The target was a terminase sequence from a viral metagenome, possibly a single domain of the protein. Its binding site combined helical residues, strand residues and adjoining loops, and the binder was an 86-residue minibinder that faced it mainly with its second and third helices. All structures, and all changes in binding, came from prediction and not from measurement.

Target sequence: MLEIEREIEITRELAPRAPEEQLGVYHLRRWTWYEKQAAVERASVIIDATRGLAQISTSNFYAEMLATVVRQVPDGIDWKINFIKGGLDADIGGILMKAGQELNGLTDEERKDFLPPSEPEKATPS

Starting binder sequence: MFEEAKKAYEKLKRAFMRKFKKMLKNGANEKELNAALIDFQEDFYDLLDEYKEKGLSPEDLDELKKEFEKVLHKAAQIALEYLFSQ

Modelled complex:
């Protein structure tokens, strides 16, 4: 799929428990290379401030992706990371996350090129 | 002294990258990938401490750290994209 942007209407049927103000039209757009780099950086969590040790968080990465990729939301929503993590309806979050993955994810073909060659043994036992 | 430190770092980096790529190929989860990332970071900072005690200049230490941070960021990106595509 060569899709670079998507419009999604979130209705009460799709999000039965969502606050009324969160229903409506969301616009998503594939992130740029730089935006992805920034999201990766912001997805790190410091676990030892003395040495600056950090680890990755997929939940933070998904929130950062949504903060970046969703370009328009229903009126009245302050679309920031705190709202995405704490205020966004779970059903809406799931719908937007799936759409963001479809827009921004690697295809199976791209993933093969990105990962190391799959000659697993290099002709050696493991 | 900087050449020695850089060779030690390159050996550390190469070992980490080989391990990390194998982990991704074998379907490692977020917890396992983070353990490897943390081990790499701890090993790197131990190396910096070693060469600081041997008298490597702050400028040379900073250069190694900048190189390490680029590799760490790349590894984190690869891991997140891999997990994201699962």
């Amino acid at each position: 799929m060569l899709e670079i942007e998507r419009e999604i209407e979130i209705t009460r049927e799709l999000a039965p428990r969502a606050p009324e103000e969160q229903l409506g039209v969301y616009h998503l757009r594939r992130w740029t290379w730089y935006e992805k780099q920034a999201a990766v950086e912001r997805a790190s969590v410091i676990i030892d401030a003395t040495r600056g040790l950090a680890q990755i968080s997929t939940s933070n990465f998904y929130a950062e992706m949504l903060a970046t990729v969703v370009r328009q939301v229903p009126d009245g929503i302050d679309w920031k990371i705190n709202f995405i993590k704490g205020g966004l309806d779970a059903d809406i979050g799931g719908i937007l996350m799936k759409a963001g993955q479809e827009l921004n994810g690697l295809t199976d073909e791209e993933r093969k090129d990105f990962l190391p060659p799959s000659e697993p043994e290099k002709a050696t036992p493991s | 002294m900087f050449e020695e430190a850089k060779k030690a770092y390159e050996k550390l980096k190469r070992a980490f990258m080989r391990k990390f790529k194998k982990m991704l190929k074998n379907g490692a989860n977020e917890k396992e990938l983070n353990a490897a990332l943390i081990d790499f970071q701890e090993d790197f900072y131990d190396l910096l401490d070693e060469y600081k005690e041997k008298g490597l200049s702050p400028e040379d230490l900073d250069e190694l750290k900048k190189e390490f941070e680029k590799v760490l960021h790349k590894a984190a990106q690869i891991a997140l994209e891999y997990l994201f595509s699962q």

The first candidate changed alanine 76 to phenylalanine and glutamate 81 to aspartate, both in the binder's third helix. The predicted effect was positive, and both edits were kept. Ala76 had only grazed the target's Val40 and Ile56, whereas the aromatic ring lay against Ser44, Ala54, Gln55 and Ile56, plausibly filling vacant space. The shorter Asp81 preserved the salt bridge to the target's Lys36 and also met Leu106. Either edit could have contributed.

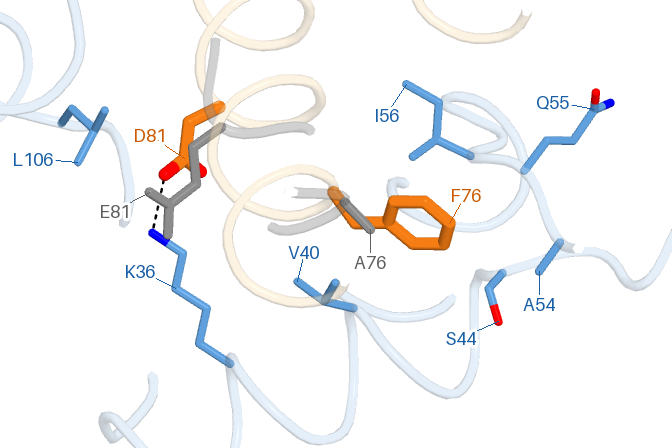
Alanine 76 to phenylalanine and glutamate 81 to aspartate, with old side chains gray, new ones orange, and target residues including Lys36, Ala54 and Ile56 blue. The close-ups each come from a single predicted structure, whose polar contacts are dashed; the discussion ignores those that don't recur across predictions.

Changing aspartate 81 to proline gave a candidate that scored below the best design so far. The salt bridge to the target's Lys36 disappeared, although the binder's Phe84 gained a contact with Met97. Proline has neither a charge nor a backbone NH, so it may have cost both an ion pair and some helix stability.

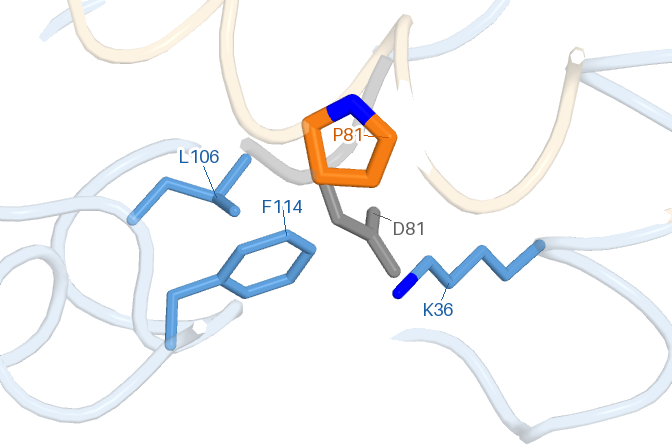
Aspartate 81 to proline, beside the target's Lys36 and Leu106.

Next came alanine 35 to isoleucine, in the second helix, with phenylalanine 84 to methionine, near the end of the third. This candidate scored above the best design so far and replaced it. Neither residue at position 35 made a lasting contact with the target. Phe84 had rested on the target's Phe61, Tyr62, Met65 and Gln101, while the flexible Met84 met Tyr62 and Asn104. These contacts did not explain the gain.

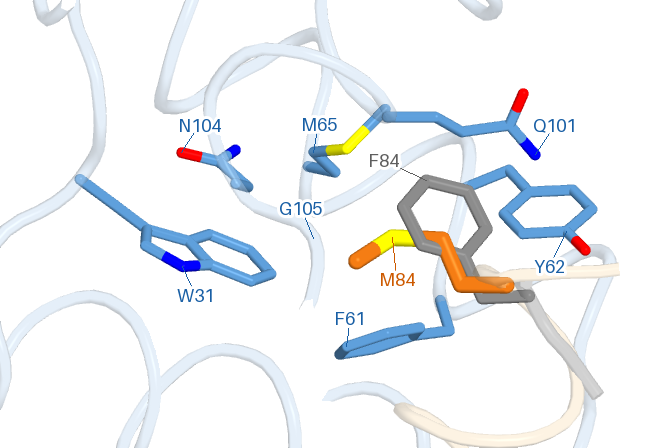
Phenylalanine 84 to methionine, among the target's Phe61, Tyr62, Gln101 and Asn104.

Methionine 17 to valine in the first helix, with leucine 47 to methionine in the second, had an essentially neutral predicted effect and was not retained. Both swaps were hydrophobic, and neither position engaged the target before or after. A few contacts lapsed elsewhere, including the hydrogen bond from the binder's Gln77 to Gln37, at no evident cost.

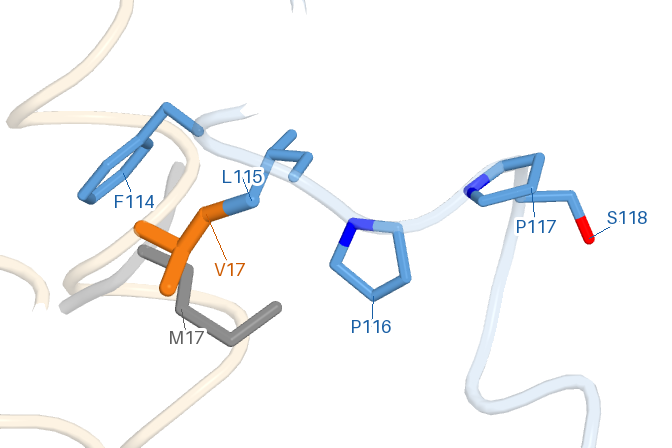
Methionine 17 to valine, with the target's stretch from Phe114 to Ser118.

Reverting phenylalanine 76 to alanine and methionine 84 to phenylalanine had a strongly negative predicted effect. Phe84 regained the target's Met65 and Gln101, but Ala76 could not reach Ser44, Ala54 or Gln55. Because Phe84 had been present in an earlier improved design, the loss of the ring at position 76 was the likelier main cause, though it was not tested alone.

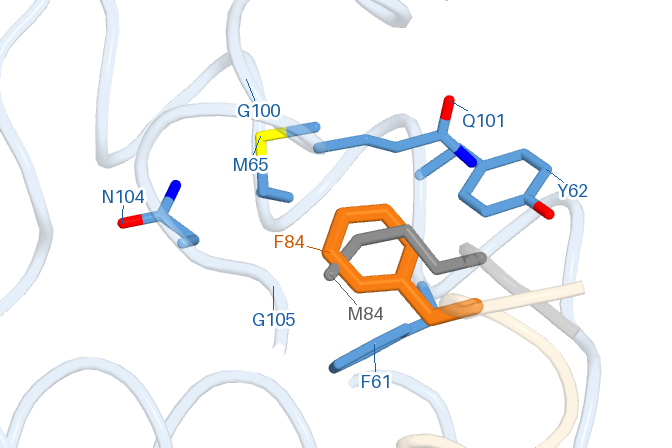
Methionine 84 to phenylalanine, near the target's Tyr62, Met65 and Gln101.

A candidate with alanine 79 to leucine and tyrosine 82 to arginine, both in the third helix, scored far below the best design so far. Ala79 had sat just within reach of the target's Ile56, and Tyr82 against Phe114. The variant could not be placed reliably on the target, so crowding by leucine and the exchange of an aromatic ring for a charge remained only possible explanations.

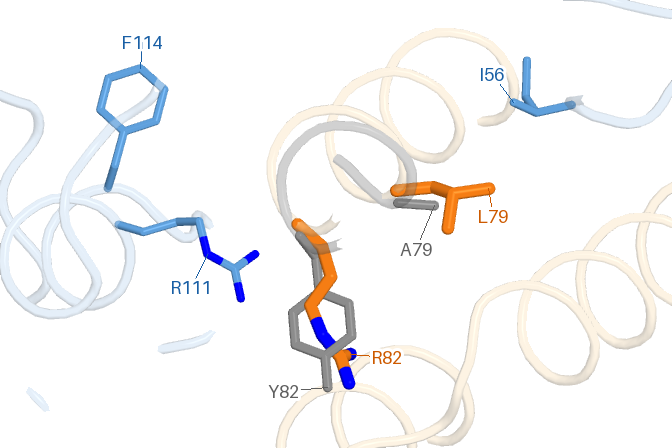
Alanine 79 to leucine and tyrosine 82 to arginine, with the target's Ile56, Arg111 and Phe114.

With phenylalanine 20 to threonine, in the first helix, the candidate scored about level, and the edit was left behind. Neither side chain consistently reached the target, which may be why so large a change in size and polarity mattered little.

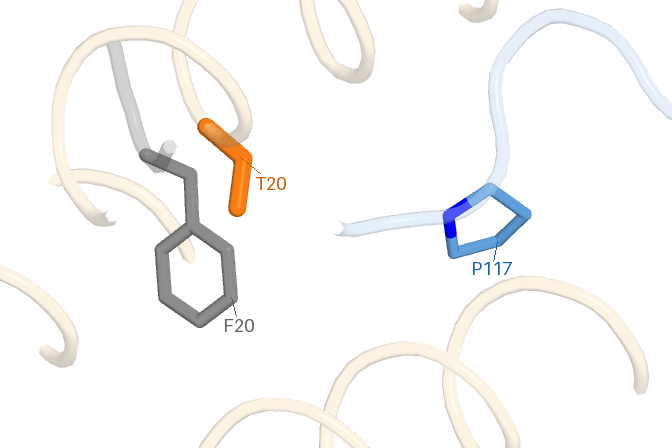
Phenylalanine 20 to threonine, with the target's Pro117.

For glutamine 41 to lysine with leucine 80 to threonine, the predicted effect was strongly negative. Gln41, in the second helix, had touched the target's Leu53 and hydrogen-bonded to the backbone of Ala54. Leu80, in the third, had nestled among Val40, Ile56, Thr58 and Phe61. No trustworthy binding arrangement emerged for the variant. Lysine cannot reproduce an amide's hydrogen bonding, and threonine is small and polar for such a hydrophobic patch, so either could have been responsible.

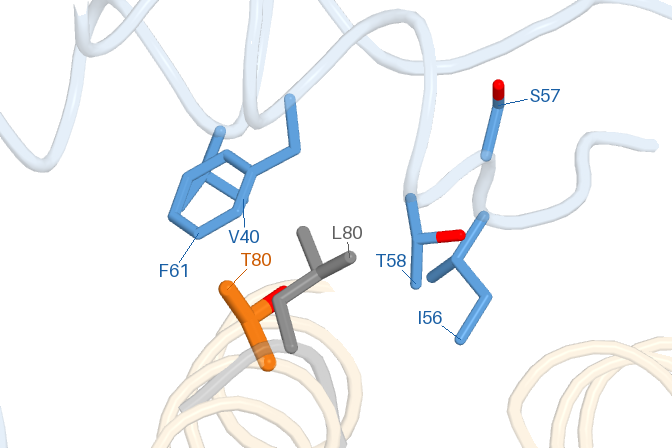
Leucine 80 to threonine, with the variant laid onto the earlier design's pose beside the target's Val40, Ile56, Thr58 and Phe61.

Glutamine 77 to lysine and aspartate 81 to asparagine, a turn apart in the third helix, together scored far below the best design so far. Lys77 still touched the target's Val40 but lost the hydrogen bond to Gln37. Asn81 gave up the salt bridge to Lys36 and hydrogen-bonded to Glu110 instead. Removing a negative charge and adding a positive one near the target's lysine probably worsened the electrostatic match.

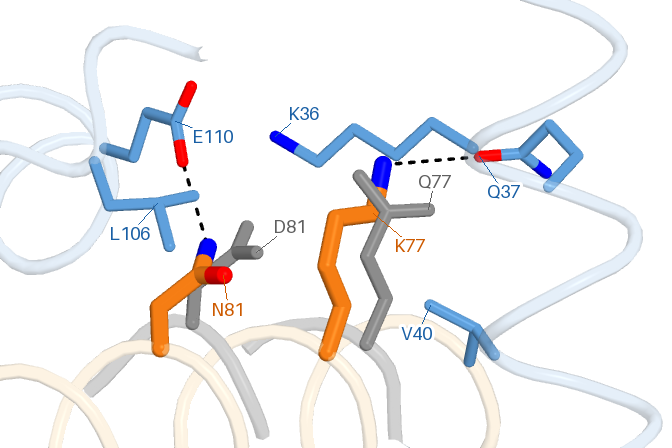
Glutamine 77 to lysine and aspartate 81 to asparagine, with the target's Lys36, Gln37, Val40 and Glu110.

The predicted effect of glutamate 30 to glutamine, early in the second helix, with alanine 79 to phenylalanine was also strongly negative. Glu30 had hydrogen-bonded to both the side chain and the backbone of the target's Thr58, and Gln30 lost the backbone bond. Phe79 pressed against Ile56, while the binder's Leu37 lost that residue and Phe76 lost Ser44. The new ring may have displaced its neighbours, but a weaker hold on Thr58 could equally have mattered.

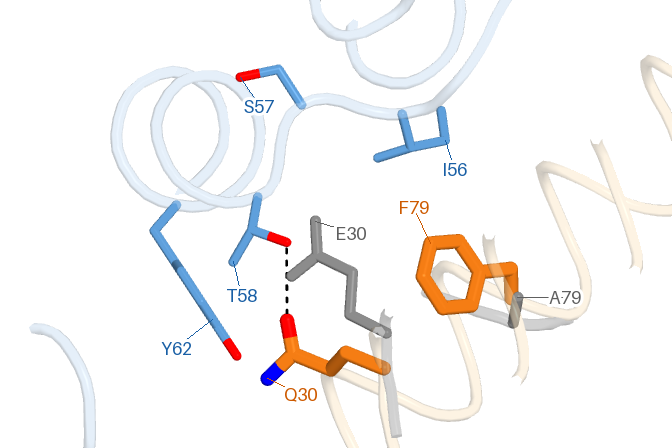
Glutamate 30 to glutamine and alanine 79 to phenylalanine, beside the target's Ile56, Ser57 and Thr58.

Glutamine 77 to glutamate, made alone, scored above the best design so far and was carried forward. Glu77 kept the hydrogen bond to the target's Gln37 and the contact with Val40, and added a salt bridge to Lys36. The binder's Met84 also reached Phe61. Since the two side chains have nearly the same shape, the gain most likely came from charge, in keeping with the poor showing of the candidate that carried lysine here.

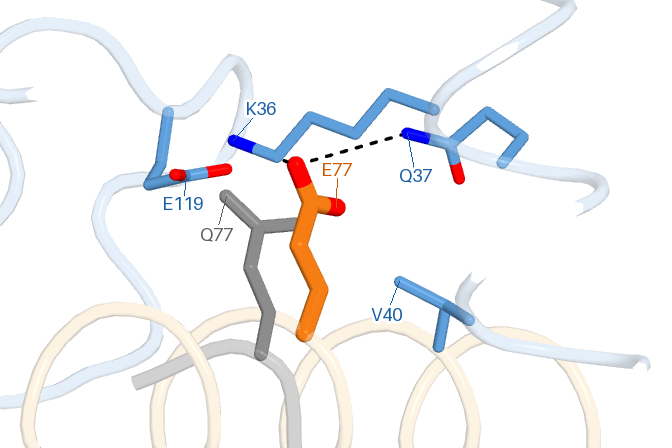
Glutamine 77 to glutamate, facing the target's Lys36, Gln37 and Val40.

Methionine 17 to valine returned alongside phenylalanine 20 to leucine. The predicted effect was negligible, and neither edit was adopted. As before, these first-helix positions formed no persistent contact with the target.

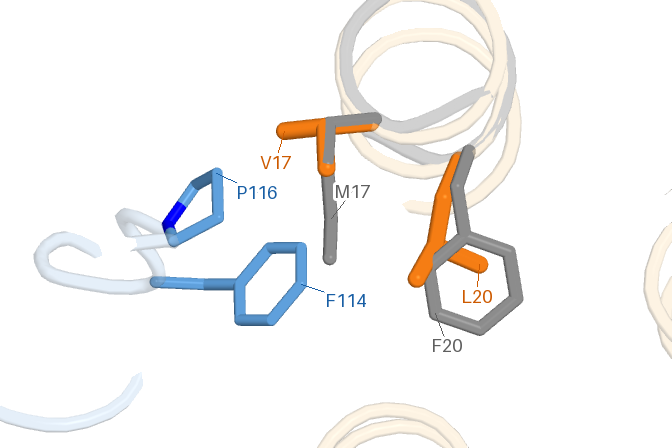
Methionine 17 to valine and phenylalanine 20 to leucine, with the old binder laid onto the new pose and the target's Phe114 and Pro116 drawn.

In the second helix, asparagine 34 to threonine with glutamate 42 to glutamine scored far below the best design so far. Thr34 stayed against the target's Gln55 but lacked the hydrogen bond that asparagine had made to the backbone of Ile56. Gln42 remained on Leu53 and gained a hydrogen bond to Arg51. The missing backbone bond was a plausible cause, as was the loss of a negative charge near the arginine.

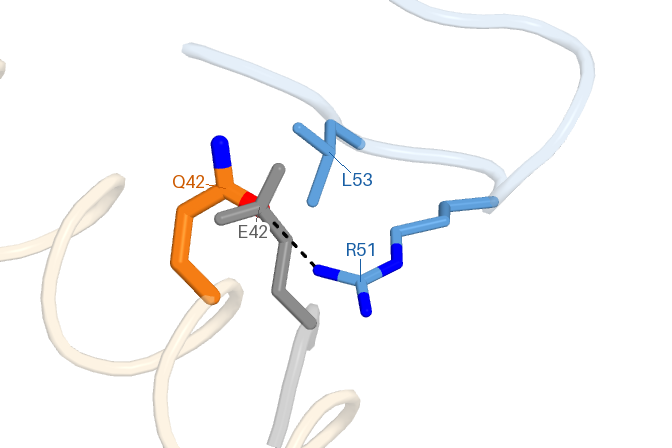
Glutamate 42 to glutamine, next to the target's Arg51 and Leu53.

Tyrosine 45 to phenylalanine, further along that helix, had little predicted effect and was not kept. The ring still lay against the target's Arg51 and Leu53, suggesting that the hydroxyl was dispensable. The binder's Asp46 and Asp49 lost their salt bridges to Arg51, and Lys21 gained a contact with Pro116, without a clear net change.

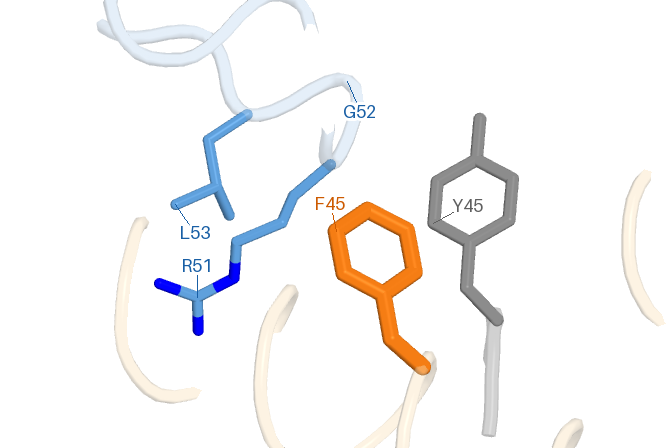
Tyrosine 45 to phenylalanine, with the target's Arg51, Gly52 and Leu53.

Combining tyrosine 45 to alanine with alanine 79 to proline had a strongly negative predicted effect. Ala45 lost the target's Leu53 and scarcely reached Arg51. Pro79 touched Ile56, but the binder's Glu77 lost its hydrogen bond to Gln37 and Met84 left Tyr62. Both the missing ring and a proline-distorted third helix were credible causes.

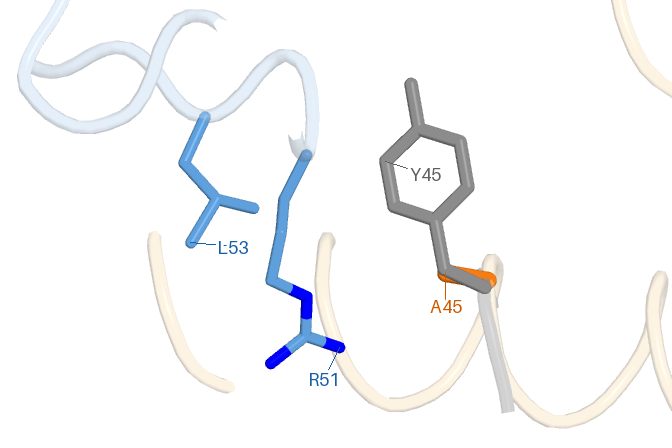
Tyrosine 45 to alanine, beside the target's Arg51 and Leu53.

A candidate carrying isoleucine 78 to valine and leucine 80 to phenylalanine, in the third helix, scored far below the best design so far. Val78 newly met the target's Phe114. Phe80 reached Ala43 and Ser57 but left Thr58, and the binder shifted, with Glu30 and Leu83 also losing their packing against Thr58. The ring may have been too bulky for the space that leucine filled.

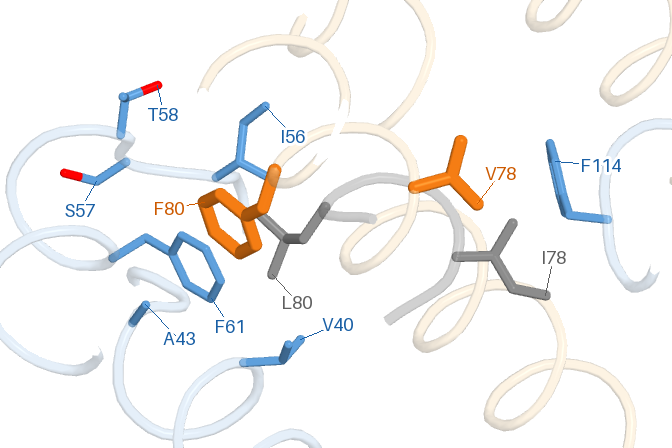
Isoleucine 78 to valine and leucine 80 to phenylalanine, with the target's Val40, Ile56, Thr58, Phe61 and Phe114.

For isoleucine 78 to methionine with alanine 79 to glutamine, the predicted effect was negative. The new side chains only brushed the target's Phe114 and Ile56, respectively. Meanwhile the binder's Glu30 and Asn34 lost their hydrogen bonds to the backbone of Thr58 and Ile56, suggesting that the edits had unsettled the second helix on the target.

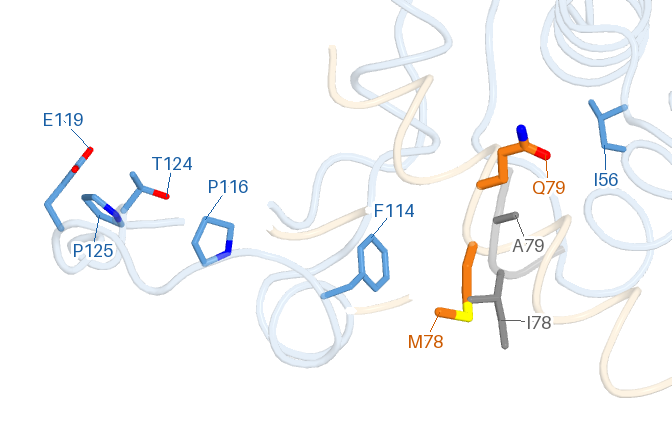
Isoleucine 78 to methionine and alanine 79 to glutamine, with the target's Ile56, Phe114 and Pro116.

The best design overall carried alanine 35 to isoleucine, alanine 76 to phenylalanine, glutamine 77 to glutamate, glutamate 81 to aspartate and phenylalanine 84 to methionine. It scored far above the starting binder, and its interface was predicted with confidence.

Final binder sequence: MFEEAKKAYEKLKRAFMRKFKKMLKNGANEKELNIALIDFQEDFYDLLDEYKEKGLSPEDLDELKKEFEKVLHKAFEIALDYLMSQ

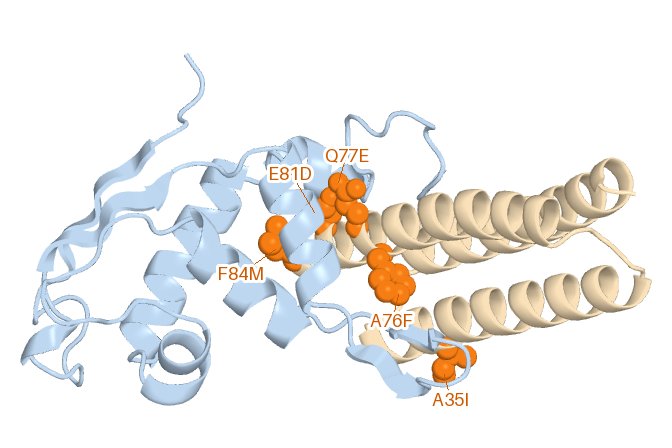
The final complex, with the target pale blue, the binder pale orange and the side chains that differ from the start as orange spheres.

Taken together, the predictions favored a binder that fitted closely around the target's Ile56, with an aromatic ring at binder position 76, leucine at 80 and a small alanine at 79. They favored acidic side chains at 77 and 81, facing the target's Lys36, and accommodated methionine at 84 against Phe61 and Tyr62. On the second helix, the favored designs kept Glu30, Asn34 and Gln41 hydrogen-bonded to the target's backbone at Thr58, Ile56 and Ala54, and either tyrosine or phenylalanine served at 45 against Arg51 and Leu53. Binder positions 17 and 20 tolerated the changes tried. The features to avoid were proline in the third helix, positive charge near Lys36, larger residues at 79, threonine or phenylalanine at 80, and loss of the backbone hydrogen bonds, although most of these preferences were inferred from paired edits.